Client: What surface of the target does this binder cover?

Consultant: In the starting model, it spreads across strands, loops and flanking helices of a Pseudomonadota 2-dehydro-3-deoxy-phosphogluconate aldolase. All structures and binding outcomes here are computed, not measured.

Client: These are the sequences.

Target: MVEGGLTVLEITLRTDCALEAVKRMREALPGASIGVGTVLTPAQYRQAEQVGADFVVTPGATEALYRYGVESPVPMLPGVSTISELMTGWQYGYRRFKFFPAESSGGAKAIKAFGAPIPEARFCPTGGITVDNAEDYLSLPNVICVGGSWLTPKGMVEAEDWEGIRELARQAAERFHH

Starting minibinder, 68 residues: RRRAFYDSIELEGSIEQLIRALRILREVARERGLRLVVVPSDDPDSVYIPPDDDDDRPPLVVVVRVRR

Computed backbone of the complex, before any changes:
Amino acid sequence: MVEGGLTVLEITLRTDCALEAVKRMREALPGASIGVGTVLTPAQYRQAEQVGADFVVTPGATEALYRYGVESPVPMLPGVSTISELMTGWQYGYRRFKFFPAESSGGAKAIKAFGAPIPEARFCPTGGITVDNAEDYLSLPNVICVGGSWLTPKGMVEAEDWEGIRELARQAAERFHH
Amino acid sequence: RRRAFYDSIELEGSIEQLIRALRILREVARERGLRLVVVPSDDPDSVYIPPDDDDDRPPLVVVVRVRR
């Protein structure tokens, strides 16, 4: 498969940059939890293990990913958007899930419905969540966190505006913990 | 009731610049009793906060993208 080979090379190059960052950041930031996101295959999962990632996140969950992750010493947060994907992860022993993309997959209503057959499952929804709809998710007993808006300090890192970055971090910290 | 709505901070830069920024973020997290969570990713919408039964501190989530 010629296309498969070219696609693998592009994914590997991008993954290699993220993987080098994980290695260097773990060395520089002992005590931080450092994960690898957008893991699509067991091969990428293995690369995350090799660089010492603390966790792996997938946008969805295939049978191969569930199977690999359950045997790995590095925990996976599997992404799900349907009851069947949830049931599959549940049967492999996963208990916490990313619900993604949340708003386009039925939103808080879907997560509430999942709580009837599988009341112990816990969800971290992301994708389309704003200040206007976040409370719909936070009011659910089976939602453990909500990822929504973010602060993007355009140019601050390049300008090395370290005091600006510190102030932005303090603002973000206040929004997280009331 | 849970109040775990969080802002993801997205940073982009060289690895060296990102490490310096992350040390600042770690200092802020320590000041506020937060757990620093760093996710290197091409897609910030894939941001995740890992379940951790032993560390119940709220997270400060940072998505980093390495610029060449």

Is the I15T mutant a weaker or stronger partner for the target?

Consultant: Apparently neither, as modelled, so the parent sequence stays. In the binder's helix, Thr15 keeps isoleucine's contact with target Arg24 and adds Ala21. The site seems to tolerate a smaller, more polar side chain.

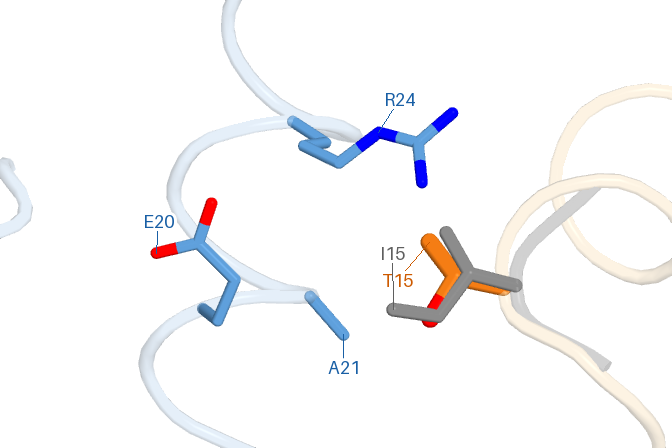
I15T beside target Glu20, Ala21 and Arg24, with the old side chain gray, the new one orange and target residues blue. Here and below, any dashes link polar atoms that lie close in one sampled model; the text goes by what most predictions agree on, which may be fewer bonds.

Client: Is E12K/D45P a better binder than the parent sequence?

Consultant: No, it is predicted to be poorer. Binder position 12 only grazes the target either way, while loop residue Pro45 loses aspartate's light contacts with target Lys98, Phe100 and Trp150. The binder shifts, and its Asp42 loses a salt bridge to target Arg14.

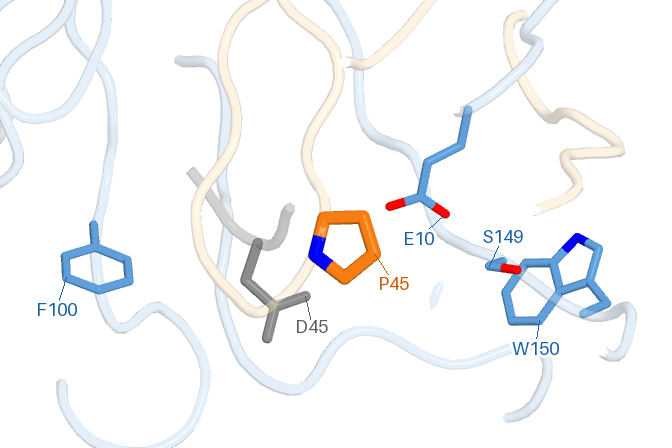
D45P with target Glu10, Phe100, Ser149 and Trp150.

Client: Is R32L/S41R stronger or weaker?

Consultant: Weaker, by prediction. Binder Arg32 hydrogen-bonds to the backbone of target Arg170 despite their like charges, and Ser41 brushes target Thr38. The mutant cannot be placed reliably, so there are no new contacts to explain the result.

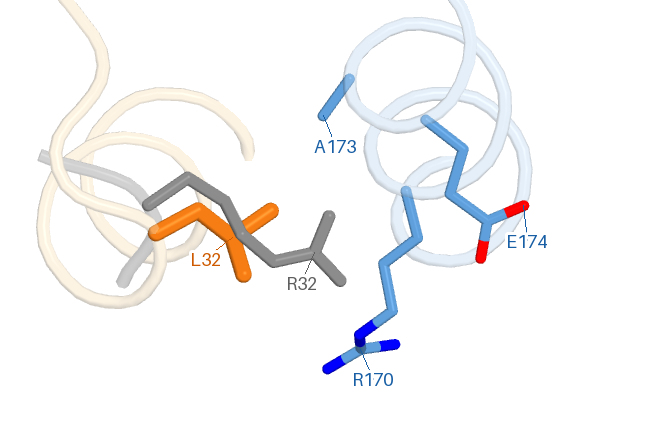
R32L near target Arg170, Ala173 and Glu174.

Client: Should P40N/I49P bind worse than the parent sequence?

Consultant: No, it is expected to bind better, and becomes the parent sequence. Binder Pro40 rests against target Ala18 and Val22. Asn40, which has the backbone NH that proline lacks, pairs with target Gly35 and Gly37 and hydrogen-bonds to Ala18's backbone. Binder loop residue 49 trades a slight touch on target Cys145 for contact with Phe55. Either substitution could be responsible.

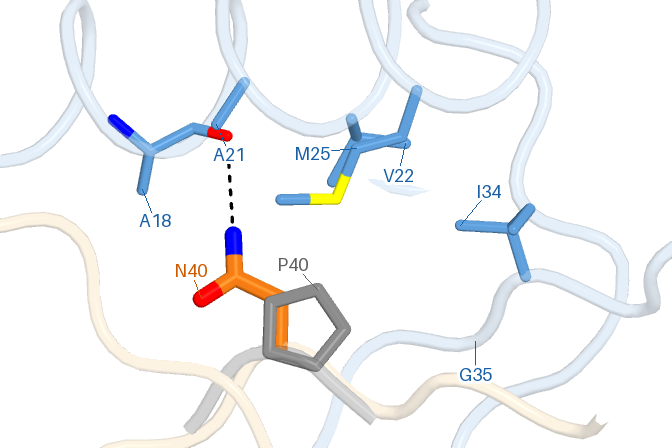
P40N among target Ala18, Ala21, Val22, Met25, Ile34 and Gly35.

Client: Does R26L/L36K/Y48E make a weaker or stronger partner?

Consultant: Far weaker, the predictions suggest. Binder Leu26 loses arginine's hydrogen bond to target Pro30, and Lys36 loses leucine's strand pairing with target Ser33. Binder Glu48, replacing a loosely engaged tyrosine, forms a salt bridge with target Lys98 but approaches the like-charged Glu10. The whole binder also shifts.

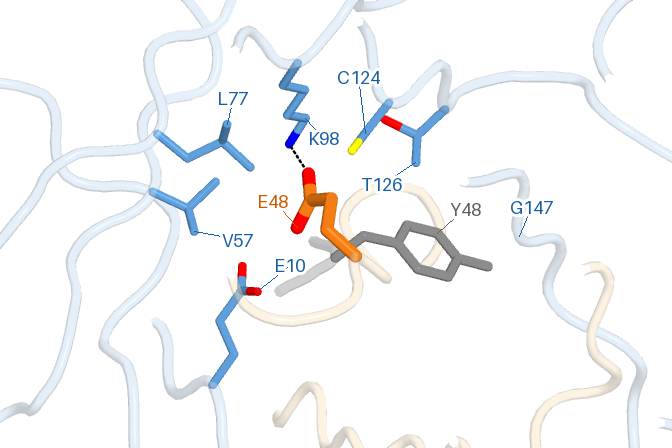
Y48E with target Glu10, Leu77, Lys98 and nearby residues.

Client: Is L18E better than the parent sequence?

Consultant: No, it is a poorer binder in the model. Binder Leu18 has no stable target contact in this parent sequence, and Glu18 only skims target Met25 and Val157. A charge may suit those nonpolar neighbors badly. Binder Glu10 also loses its backbone bond to target Leu151.

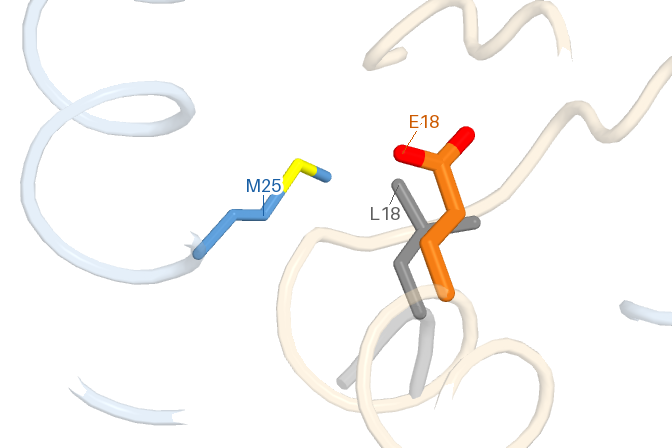
L18E beside target Met25.

Client: Is I24P stronger or weaker?

Consultant: Stronger, as computed, so it is carried forward. Binder Pro24 lies against target Trp162 and Arg166, just as isoleucine does, so these contacts don't explain the gain. Proline usually strains a helix, but here it may reseat it: binder Arg20 gains a salt bridge with target Glu160, and Leu25 reaches target Ile165.

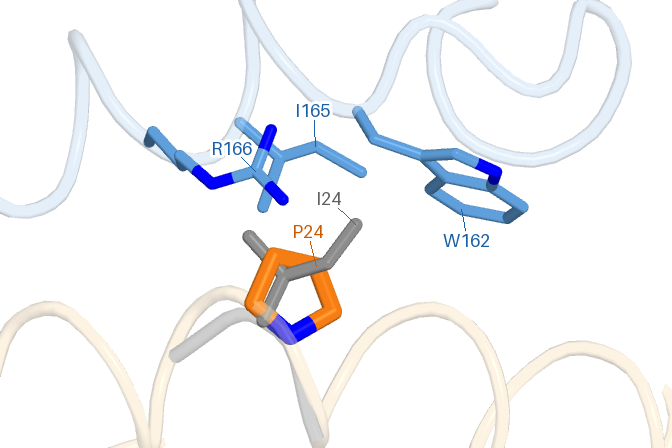
I24P beside target Trp162, Ile165 and Arg166.

Client: Should D7Y/I19Y bind worse?

Consultant: Yes, far worse, by prediction. Binder Tyr7 spreads over target Val131, Trp150 and Leu151 but gives up aspartate's salt bridge with Arg175, and neighboring Ser8 loses its pairing with target Ser149. In the binder's helix, Tyr19 trades target Ala28 for Met25 and a hydrogen bond to Arg24's backbone. The added aromatic contact apparently cannot offset the losses.

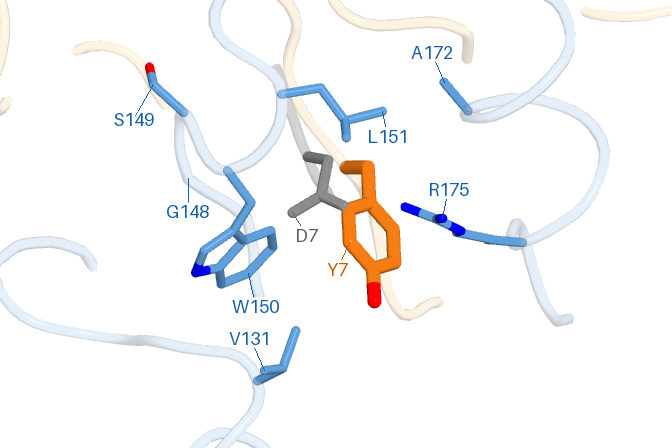
D7Y with target Val131, Trp150, Leu151, Arg175 and nearby residues.

Client: Is Y6I/N40V/Y48M a weaker or stronger partner?

Consultant: Stronger, it appears from the model, and it becomes the parent sequence. Binder Ile6 keeps tyrosine's contacts and adds target Cys145 and a backbone bond to Gly148. Binder Val40 keeps its strand pairing and nestles against target Ala18, Ala21 and Val22. Flexible Met48 fits among target Leu77, Lys98, Cys124, Thr126 and Cys145, where tyrosine makes only glancing contact. Closer nonpolar packing plausibly helps, though no substitution is isolated.

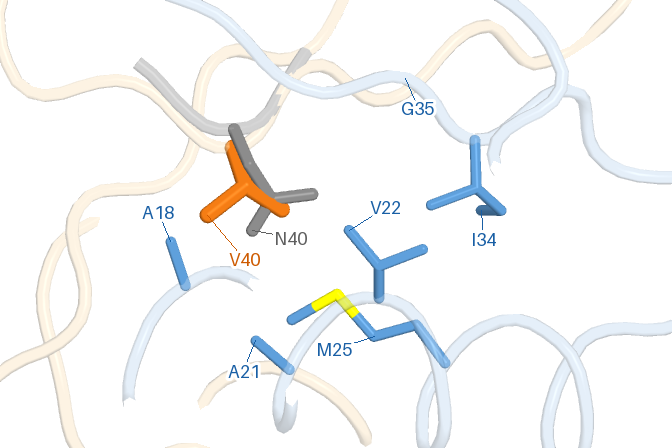
N40V among target Ala18, Ala21, Val22, Met25, Ile34 and Gly35.

Client: Is S41T/D45F/P59D better than this parent sequence?

Consultant: No, it is predicted to be far poorer. Binder Thr41 keeps serine's hydrogen bond to target Thr38, and Phe45 meets target Phe100 more fully than aspartate does. However, binder Asp59 loses proline's contact with target Phe176, and binder Ala4 and Ile6 lose their pairing with target Val146, which may outweigh the gain.

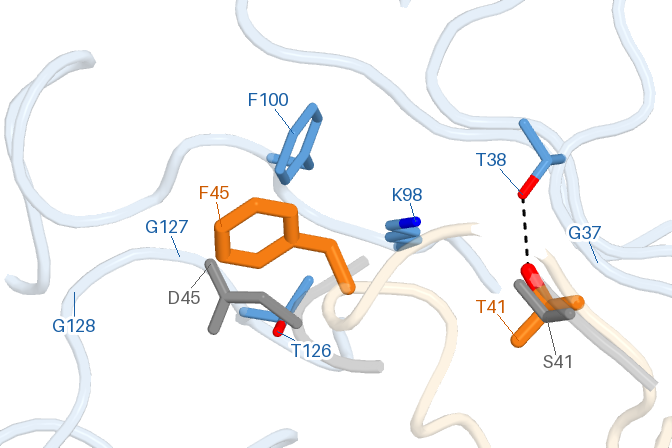
D45F and S41T with target Thr38, Lys98, Phe100 and nearby residues.

Client: Is P44N/P49M stronger or weaker?

Consultant: Much weaker, as modelled. Binder Asn44 loses proline's faint touch on target Trp150, and Met49 leaves target Phe55 for Cys124 and Cys145. Binder Phe5 also loses target Ala134 and Val146. Removing these prolines may loosen the loop that holds both.

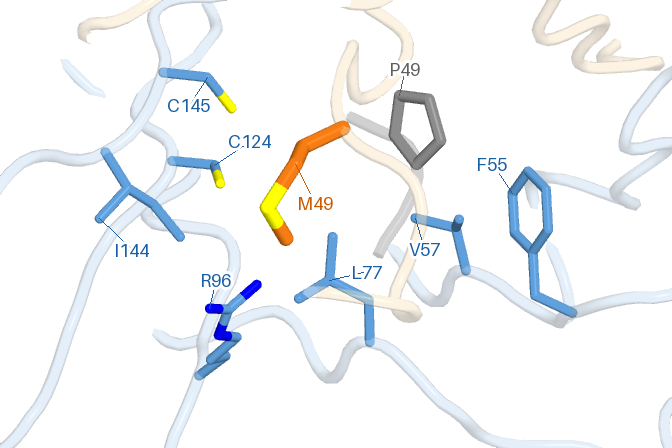
P49M with target Phe55, Cys124, Cys145 and nearby residues.

Client: Should R1K/F5Y/P59V bind worse?

Consultant: Yes, it is expected to do worse than the parent sequence. Binder position 1 makes no lasting contact either way. Tyr5 leaves phenylalanine's site by target Val131 and Ala134 for Leu138, Trp150 and Phe176, perhaps to accommodate its hydroxyl. Binder Val59 loses target Phe176, and the first strand's pairing with target Val146 breaks.

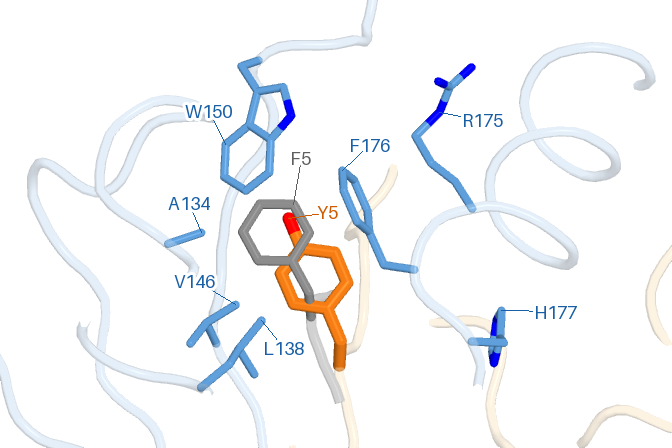
F5Y with target Ala134, Leu138, Trp150, Phe176 and nearby residues.

Client: Does I9L make a weaker or stronger partner?

Consultant: Weaker, the model suggests. In the binder's second strand, Leu9 keeps target Ala169 but exchanges Pro153 for Leu151 and Leu168. Isoleucine's branching near the backbone favors strands and may fit better here.

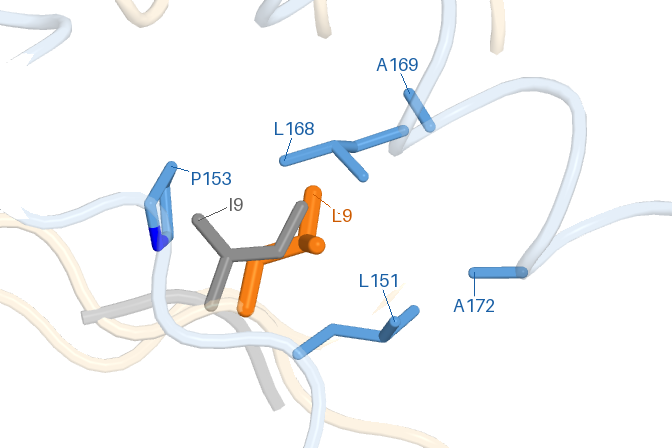
I9L among target Leu151, Pro153, Leu168, Ala169 and Ala172.

Client: Is V40P better than the parent sequence?

Consultant: No, they are predicted to be on par, and valine stays. Binder Pro40 covers the same target Ala18, Ala21 and Val22 but loses the backbone bond to Gly35. That bond therefore seems dispensable, which cautions against crediting it for the P40N/I49P gain.

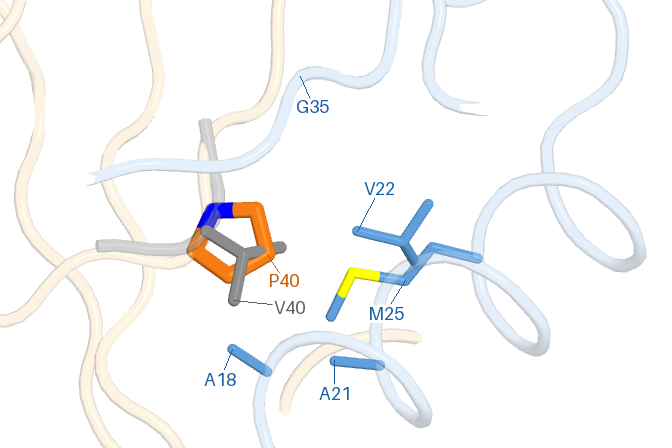
V40P with target Ala18, Ala21, Val22, Met25 and Gly35.

Client: Is R2K/P59K stronger or weaker?

Consultant: Far weaker, as computed. Binder Lys2, like arginine, only skirts the target near Ile144. Binder Lys59 loses target Phe176, as aspartate and valine do, and Glu10 loses its pairing with target Leu151. This points to Pro59 mattering, though it never changes alone.

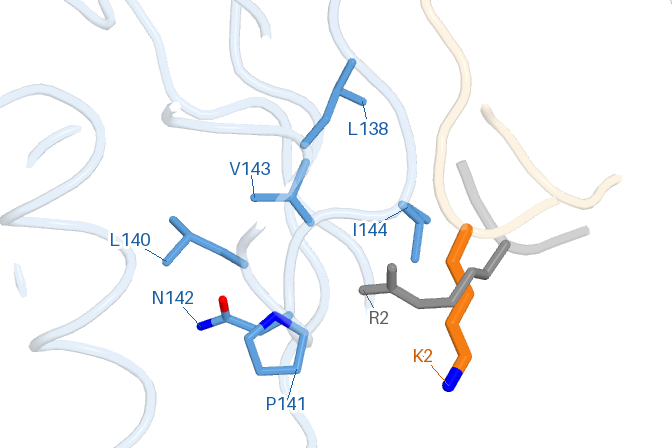
R2K with target Leu138, Val143, Ile144 and nearby residues.

Client: Should R3K/L22Y/V66L bind worse?

Consultant: Yes, the prediction is far worse. Binder Lys3 keeps arginine's hold on target Leu138, and Leu66 meets target Cys17 more firmly than valine does. Tyr22 keeps target Leu29 but loses leucine's contact with Met25, while binder Ile15 and Ile19 lose target Glu20 and Arg24, respectively. The larger ring may disturb the helix's fit, but that is not isolated.

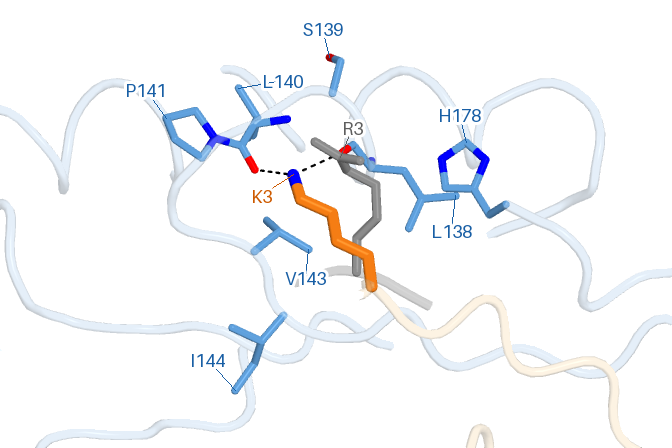
R3K with target Leu138, Leu140 and nearby residues.

Client: Which design comes out best overall?

Consultant: The one carrying Y6I/I24P/P40V/Y48M/I49P. It is predicted to bind far better than the start, with a confidently modelled interface.

Final sequence: RRRAFIDSIELEGSIEQLIRALRPLREVARERGLRLVVVVSDDPDSVMPPPDDDDDRPPLVVVVRVRR

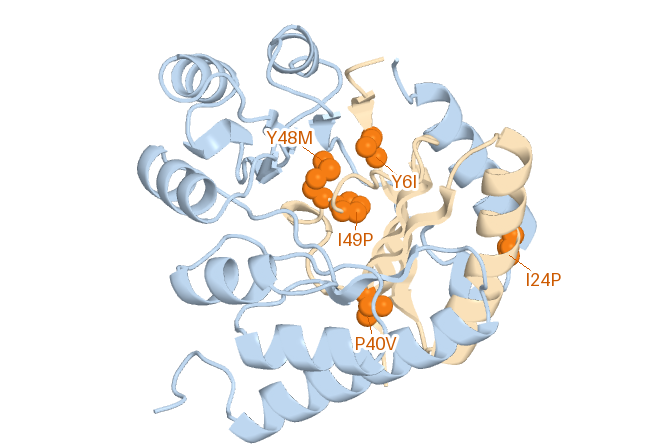
The final complex, with the target pale blue, the binder pale orange and side chains that differ from the start as orange spheres.

Client: What does this target want from a binder?

Consultant: The predictions favor backbone pairing along two stretches: binder residues 4 to 10 with target Val146 to Leu151, and binder residues 36 to 40 with target Ser33 to Gly37. On the binder, they favor isoleucine over leucine at 9, proline over isoleucine at 24, and a compact valine or proline at 40.

With less certainty, because these positions change only in combination, they favor nonpolar Phe5, Ile6, Leu22 and Met48 in the binder, along with its Asp7 opposite target Arg175, Pro49 against target Phe55 and Pro59 against target Phe176.

They argue against glutamate at binder position 18, and against combinations that disrupt strand pairing or displace the binder, even when a new side chain gains contacts of its own.